# Fitting a minibinder to a MarR family regulator

How does a small protein hold on to a surface where charged, polar and greasy groups sit side by side? Covering a hydrophobic patch is usually favorable, but any polar neighbor stripped of its water needs a new partner. That is the problem posed by this site on a MarR family DNA-binding transcriptional regulator from Rhodobacterales.

Target sequence: MPDTLLIGQIGYQIARTNRQLELDLEARLKPLSLSVDQFRILRCLGENGRLPMGELASSVFVEPANLTKIIDRMTSENLVMRVPDDKDRRRVLVTLAPEGTAKNATLDPIIREHDAYARDVLAAEDGDPLRRLLAGIKASG

The starting design, a 63-residue minibinder: MTREELEEFIMELARESFESGRKNGNEELVEEAFRNHAKQMARYYGFPEEIGLAAFEKYLALQ

Folding the sequences together gives this model.
């Protein structure tokens, strides 16, 4: 099949596979009342600590205006909060609220189950070569 | 963080959040979210939640 056709393009194939994986993650998160974006926000803040909105938006691939709406929703659910930067109180950072930290700690089984699904989708009994390939991809600005 | 500094930060952040909410058409969500946020901020800095909520209600009364 010519690689110039849509379904033969590497970029399209990656996007289609990502969509399939995201649908699985969405389904696993639904009983917990979390979206994929909310899940990524919890994980990112748990790993990195307090972050400015701009850095958080970049890290979870969400447009800044959309991130504001998502953060407001998560704040109403007691998962996150905005706090002043200790070094410059005019700066605002986003951090996990205590309930968000607790919820984030319960997500490890979901991550493992989704990773197992991803290995199955890729027909990769040895999914480690794919991880190494993806880890080798350099970020472009 | 003093009580006065907390109240000032809450009122300033409310102003910014509502400006963003008007821009994005979600003011109602911002109000509900900010009530919870103000209480959490008070608690985070060791104050009763009522202090944070009162600062937000003061902001609303001035609008």
């Amino acid at each position: 099949m010519p690689d110039t056709l849509l379904i033969g393009q590497i970029g399209y194939q990656i996007a289609r596979t990502n969509r399939q994986l995201e649908l699985d993650l969405e389904a696993r998160l639904k009983p917990l009342s979390l979206s994929v974006d909310q899940f990524r926000i919890l994980r990112c803040l748990g790993e990195n600590g307090r972050l400015p909105m701009g850095e958080l938006a970049s890290s979870v691939f969400v447009e800044p205006a959309n991130l504001t709406k998502i953060i407001d929703r998560m704040t109403s659910e007691n998962l996150v909060m905005r706090v002043p930067d200790d070094k410059d109180r005019r700066r605002v950072l986003v951090t996990l609220a205590p309930e968000g930290t607790a919820k984030n700690a319960t997500l490890d089984p979901i991550i493992r189950e989704h990773d197992a699904y991803a290995r199955d989708v890729l027909a990769a009994e040895d999914g480690d070569p794919l991880r190494r390939l993806l880890a080798g991809i350099k970020a472009s600005g | 963080m003093t009580r006065e500094e907390l109240e000032e930060f809450i009122m300033e952040l409310a102003r910014e959040s509502f400006e963003s909410g008007r821009k994005n058409g979600n003011e109602e969500l911002v109000e509900e979210a900010f009530r919870n946020h103000a209480k959490q901020m008070a608690r985070y800095y060791g104050f009763p939640e009522e202090i944070g909520l009162a600062a937000f209600e003061k902001y609303l009364a001035l609008q």

All structures and binding effects here are predicted by computer, not measured in a lab. Each variant is built on the best design so far and compared with it, and changes always refer to the binder.

## 1. What do M41R and Y45S do?

The starting design has no reliable placement on the target, so its Met41 and Tyr45, both in helix 2, have no known partners.

Result: Predicted affinity falls. The variant has no reliable placement either, so contacts cannot say why.

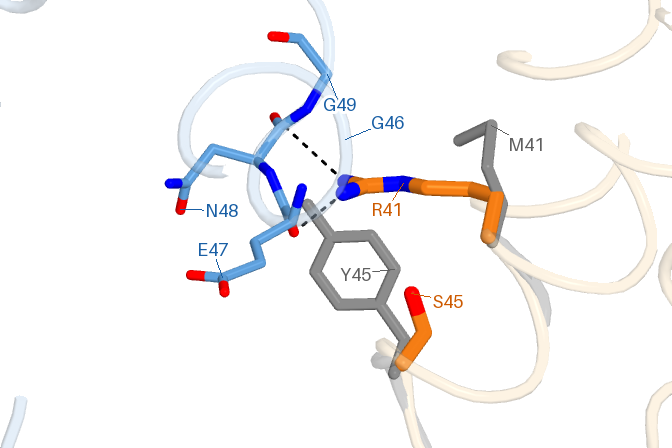
M41R and Y45S, with the old binder laid onto the new pose, old side chains in gray, new ones in orange and target residues Gly46 to Gly49 in blue. These views use one predicted model apiece and draw its polar contacts as dashes; the description keeps to bonds found in a majority of the models.

## 2. What about S20T, N24Q and Y45M?

The binder's Ser20 and Asn24 in helix 1 each gain a carbon, while Tyr45 trades its ring for a flexible chain.

Result: The ranking is about the same, and the changes are not kept. Contacts do emerge: Met45 rests on the target's Pro84, Thr20 grazes its Asp72, and Gln24 has no lasting partner.

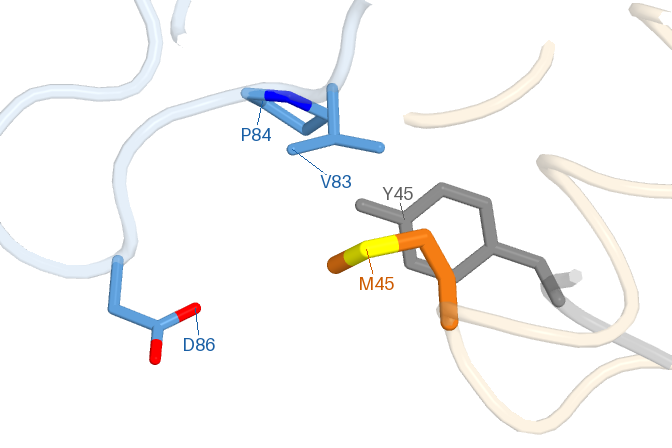
Y45M beside the target's Val83, Pro84 and Asp86.

## 3. How do F9H, N26Y and N36Q fare?

The binder's Phe9 in helix 1 becomes more polar, and Asn26 and Asn36 in helix 2 grow larger.

Result: This variant ranks worse, with no trustworthy interface to interpret.

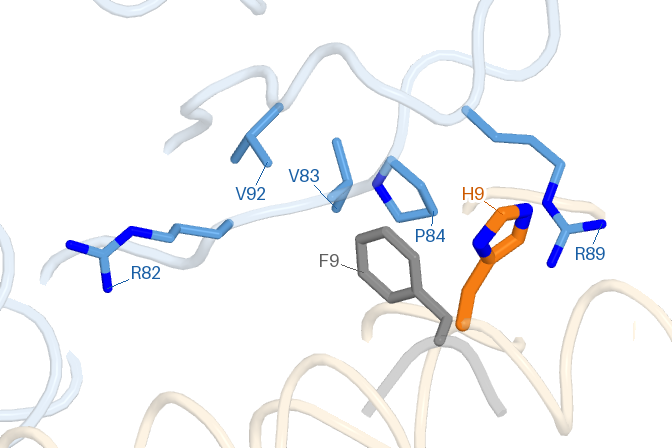
F9H near the target's Arg82, Pro84 and Val92.

## 4. What follows from M1A, L13V and L29A?

Three hydrophobic binder residues shrink: Met1 at the chain's start, Leu13 in helix 1 and Leu29 in helix 2.

Result: Predicted affinity decreases. Lost packing is a possible cause, but the binder's placement remains uncertain.

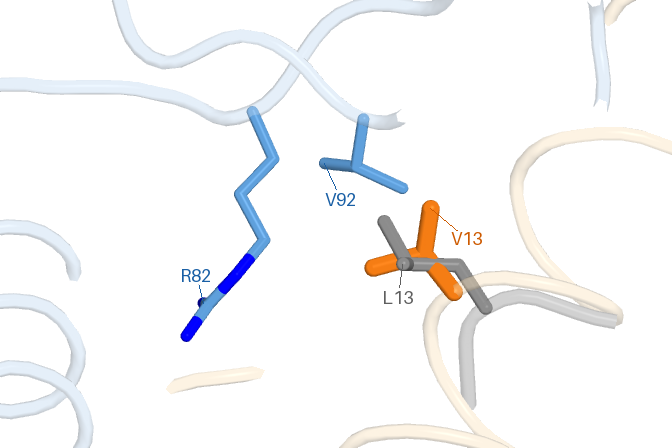
L13V near the target's Arg82 and Val92.

## 5. What happens with E5Q and N24W?

In the binder's helix 1, Glu5 loses its charge and Asn24 becomes a bulky aromatic.

Result: The pair comes out behind in the prediction, with no dependable contacts to explain it.

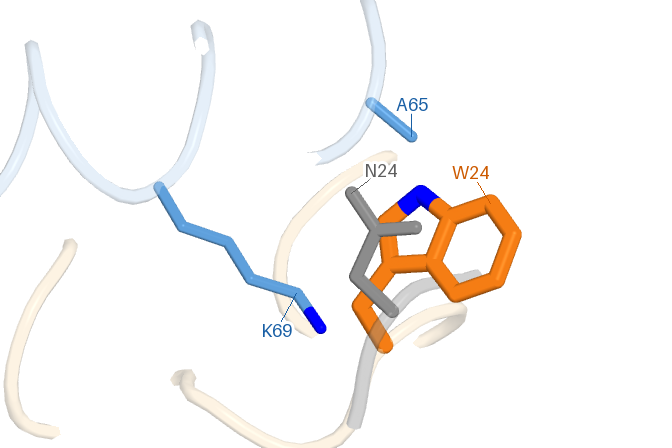
N24W near the target's Ala65 and Lys69.

## 6. What is the effect of F9E and N36V?

An acid replaces the binder's Phe9, and a branched hydrocarbon replaces its Asn36.

Result: These changes are expected to reduce affinity. How the proteins meet is still unresolved.

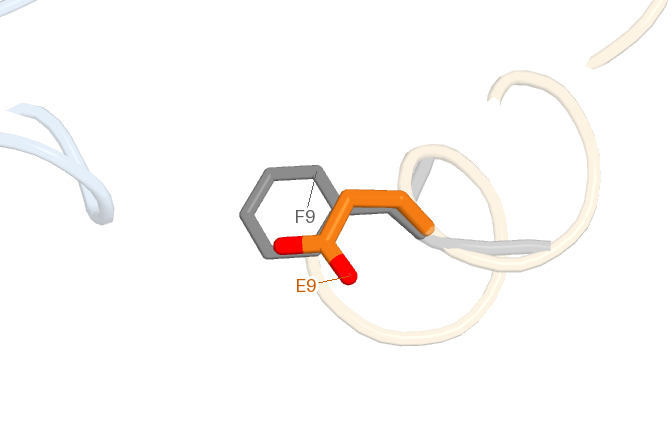
F9E, with the old binder laid onto the new pose and no target residue close enough to draw.

## 7. What does F9M do alone?

The binder's position 9 stays hydrophobic but loses its ring.

Result: Predicted affinity falls. Greasiness alone apparently cannot replace phenylalanine here, though there is no firm interface to check.

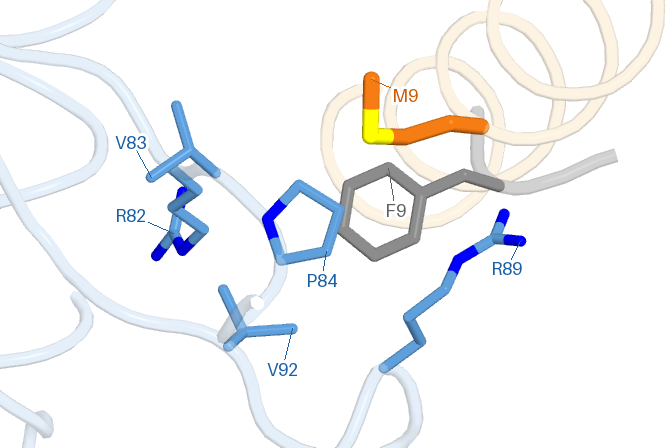
F9M near the target's Arg82, Pro84 and Val92.

## 8. How does H37E compare?

Still on the starting design, His37 in helix 2 becomes a negatively charged glutamate.

Result: Predicted affinity rises, and H37E is carried forward. The binder now has a defined position. Its Glu37 lies against the target's Thr75, Met81 and Arg82, forming a hydrogen bond to the Arg82 backbone and a salt bridge to its side chain. An exposed strand backbone offers polar groups in fixed directions, so this bond plausibly helps align the binder.

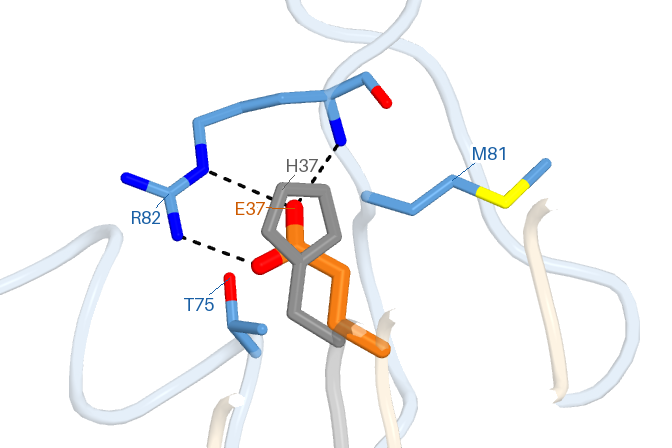
H37E beside the target's Thr75, Met81 and Arg82.

## 9. What do F9S, Q40Y and Y45I do?

In the best design so far, Phe9 covers the target's Arg82, Val83, Pro84 and Val92. Gln40 in helix 2 hydrogen-bonds to the target's Asn78, and Tyr45 leans on its Pro84.

Result: The variant ranks far worse and loses its defined position. Removing rings from the patch around Pro84 may be costly, but so may crowding by Tyr40.

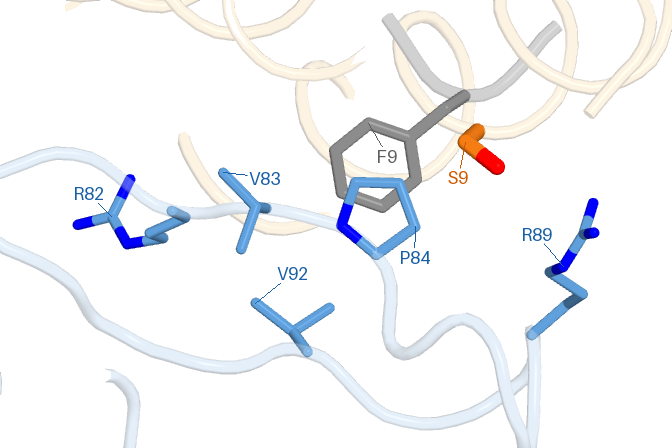
F9S near the target's Arg82, Val83, Pro84 and Val92.

## 10. What about F9H, N36H and E37P?

Alongside Phe9, this alters the binder's Asn36, which brushes the target's Ser76 and Asn78, and Glu37, the partner of target Arg82.

Result: Predicted affinity decreases, and the placement becomes uncertain. Proline is a natural suspect, since it disrupts helices and cannot make glutamate's bonds, but its effect is not isolated.

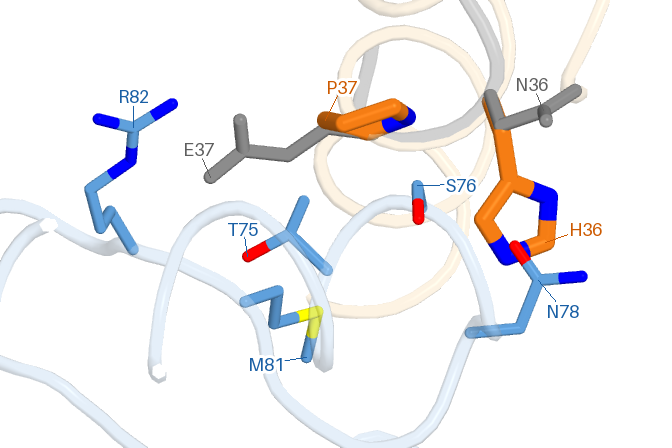
E37P and N36H, laid onto the earlier design's pose, near the target's Thr75, Ser76, Asn78 and Arg82.

## 11. How do Q40S and Y44S fare?

The binder's Gln40 bonds to the target's Asn78. One helical turn along, Tyr44 hydrogen-bonds to the target's Arg50 and lies against that residue, Met81 and Val83.

Result: Predicted affinity falls sharply, and no clear binding position survives. Serine is probably too short to reach these partners or cover the hydrophobic surface.

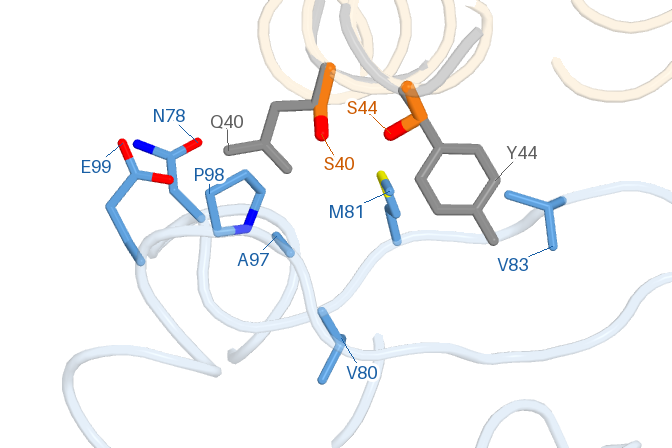
Y44S and Q40S, laid onto the earlier design's pose, near the target's Asn78, Met81 and Val83.

## 12. What does F9Q do alone?

A polar amide replaces the binder's ring over the target's Arg82, Val83, Pro84 and Val92.

Result: The variant comes out behind in the prediction and cannot be placed reliably. This version of the interface seems to depend on the ring's packing.

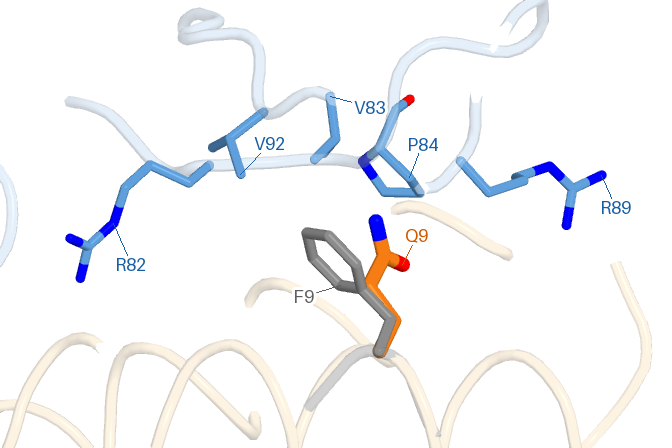
F9Q, laid onto the earlier design's pose, near the target's Pro84, Arg89 and Val92.

## 13. What happens when F9Q joins E37Q and P48S?

The binder's Phe9 again becomes glutamine. Its Glu37 loses the charge that pairs with target Arg82, and Pro48, a loop residue with no lasting target contact, becomes serine.

Result: Predicted affinity increases greatly, and all three changes are kept. Gln37 gives up the salt bridge but retains the bond to the target's Arg82 backbone, while Gln9 meets the target's Pro84 and Arg89. Elsewhere, the binder's Leu29 and Ala33 gain contact with target Asp72, Glu32 reaches target Ser76, and Leu13 leaves target Arg82.

The binder may have settled closer to the target's helix. Since F9Q alone ranks worse, its companions evidently matter, though their shares cannot be separated.

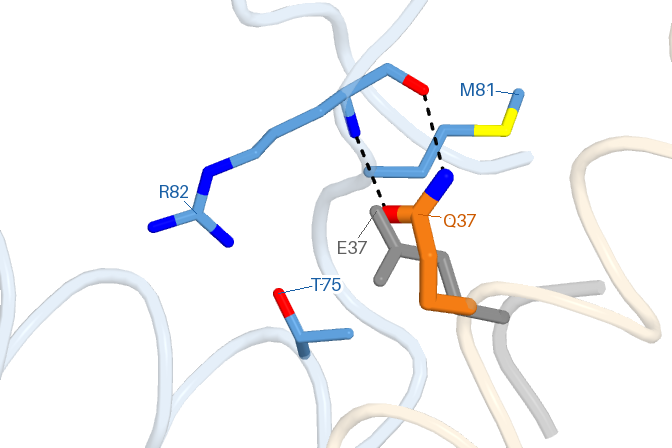
E37Q beside the target's Thr75, Met81 and Arg82.

## 14. What follows from A33S and Q40N?

The binder's Ala33 in helix 2 sits against the target's Asp72, Thr75 and Ser76. Gln40 now bonds to the target's Asn78 and Glu99 and touches its Met81.

Result: Predicted affinity is essentially unchanged, and neither change is kept. Ser33 still meets Thr75 and Ser76, and Asn40 retains Asn78 and Met81. The lost contacts, including the bond to Glu99 and one from binder Asn36 to Asn78, appear dispensable or compensated.

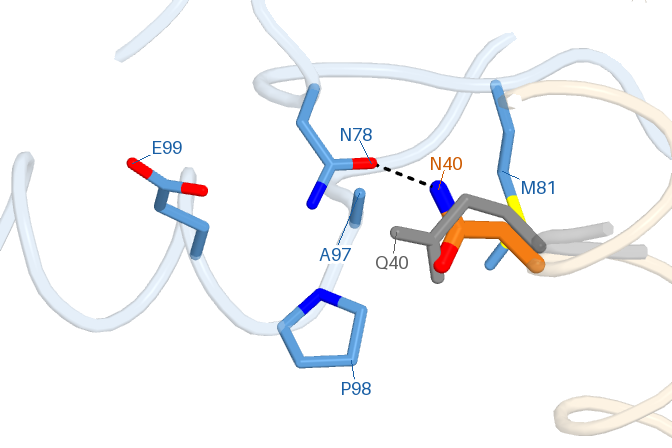
Q40N near the target's Asn78, Met81 and Glu99.

## 15. What is the effect of S17A?

The binder's Ser17 in helix 1, which has no consistent target partner, loses its hydroxyl.

Result: This change is expected to reduce affinity. Ala17 has no partner either, yet binder Asn36 loses its bond to the target's Thr75 backbone, Gln40 slips off target Met81, and Leu13 regains target Arg82. The effect looks indirect, perhaps through a shift between the binder's helices.

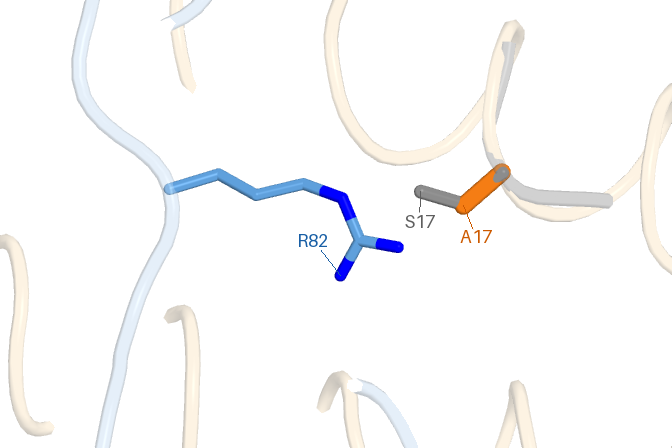
S17A with the target's Arg82.

## 16. How do F18Y, N36I and Q40A compare?

The binder's Phe18 in helix 1 makes no regular target contact. Its Asn36 hydrogen-bonds to the target's Asn78 and the backbone of Thr75 and Ser76, while Gln40 engages target Asn78, Met81 and Glu99.

Result: This variant ranks far worse. Tyr18 stays unengaged, Ile36 touches Ser76 and Asn78 without hydrogen bonds, and Ala40 hardly reaches Asn78 and Met81. Stranded polar groups and thinner packing probably outweigh a new contact between binder Asn26 and target Lys69.

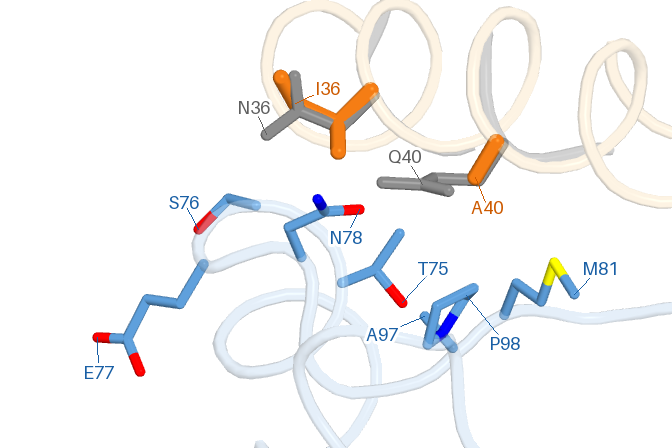
N36I and Q40A near the target's Thr75, Ser76, Asn78 and Met81.

## 17. What about N36H and Q40M?

The same binder amides, both bonded to the target's Asn78, become histidine and methionine.

Result: The pair comes out ahead in the prediction and is carried forward. His36 rests on the target's Thr75 and Ser76, keeping hydrogen bonds to the Ser76 backbone and Asn78. Met40 spreads over the target's Thr75, Asn78 and Met81. Binder Asn26 gains target Lys69, while Ala33 loses Ser76. A division of labor seems likely, with histidine satisfying polar groups and methionine supplying packing.

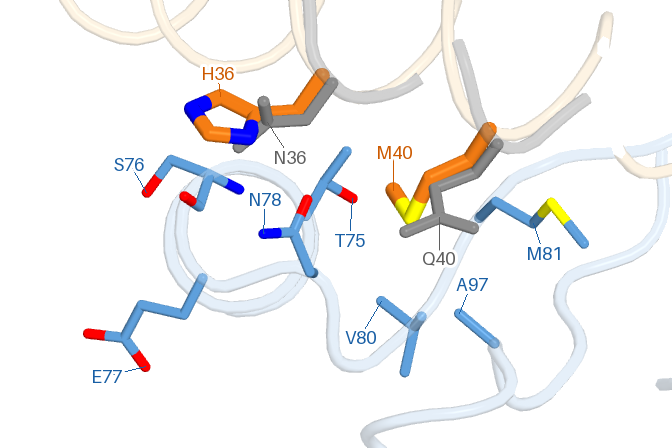
Q40M and N36H beside the target's Thr75, Ser76, Asn78 and Met81.

## 18. What do N26D and L29Y do?

The binder's Asn26 touches target Lys69, and its Leu29 lies against target Asp72 and Arg73.

Result: Predicted affinity falls. Asp26 still touches Lys69 but forms no salt bridge, Tyr29 only skims Arg73, and binder Ala33 loses target Thr75. The larger ring may fit poorly between the helices, although the new charge could also contribute.

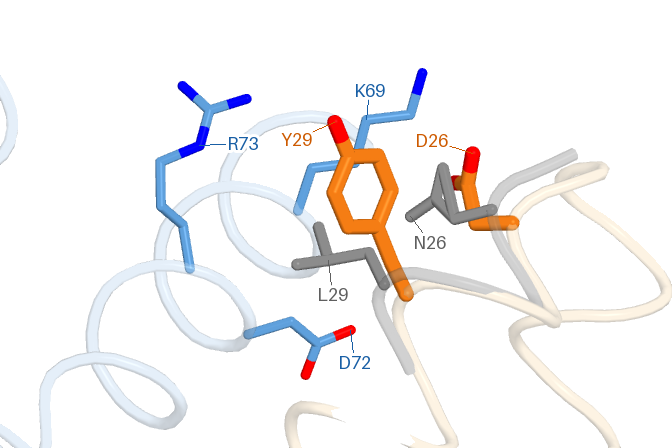
L29Y and N26D near the target's Lys69, Asp72 and Arg73.

## 19. How do S20Y and Y45M fare?

The binder's Ser20 lightly touches target Thr68, and its Tyr45 rests on target Pro84.

Result: Predicted affinity decreases steeply, and the binder no longer has a dependable position. Y45M is tolerated alongside the small Thr20 in variant 2, which hints at crowding by Tyr20, but that comparison involves a different background.

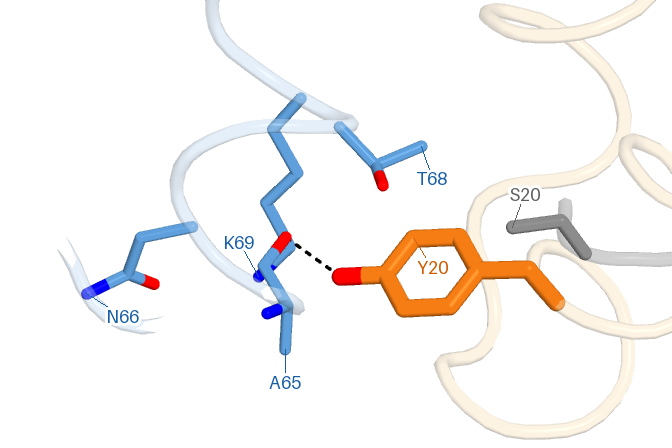
S20Y near the target's Ala65, Asn66, Thr68 and Lys69.

## What does this target want from a binder?

The best design overall is variant 17. It carries F9Q, N36H, H37Q, Q40M and P48S relative to the start, ranks far better than that design, and has a confidently predicted interface.

Final sequence: MTREELEEQIMELARESFESGRKNGNEELVEEAFRHQAKMMARYYGFSEEIGLAAFEKYLALQ

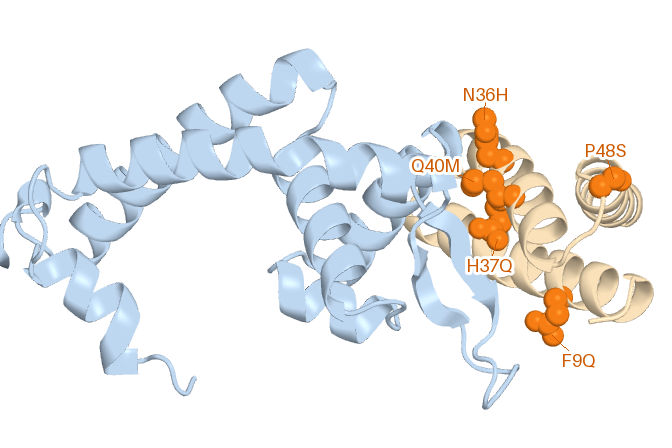
The final complex, with the target in pale blue, the binder in pale orange and side chains that differ from the start as orange spheres.

The predictions favor a binder whose helix 2 spans the target's helix and neighboring strand. At the center, position 37 suits a side chain that can hydrogen-bond to the target's Arg82 backbone, and it need not be charged. Beside it, the favored pairing is a hydrogen-bonding histidine at 36, facing target Ser76 and Asn78, with a flexible methionine at 40 reaching target Met81.

On one flank, the binder's Tyr44 bonds to target Arg50 and covers Met81 and Val83, while binder Met41 and Tyr45 cover target Pro84. On the other, binder Leu29 and the small Ala33 fit against the target's helix near Asp72. From helix 1, Glu5 forms a salt bridge with target Arg89, Gln9 meets target Pro84 and Leu13 meets target Val92.

The predictions disfavor shrinking binder positions 40 and 44 together, pairing a nonpolar 36 with a tiny 40, placing proline at 37 and adding bulky rings at 20 or 29, though each warning comes from combined changes. They also favor keeping Ser17, despite its lack of a target partner, and judging position 9 in context: glutamine there comes out ahead only in company with E37Q and P48S.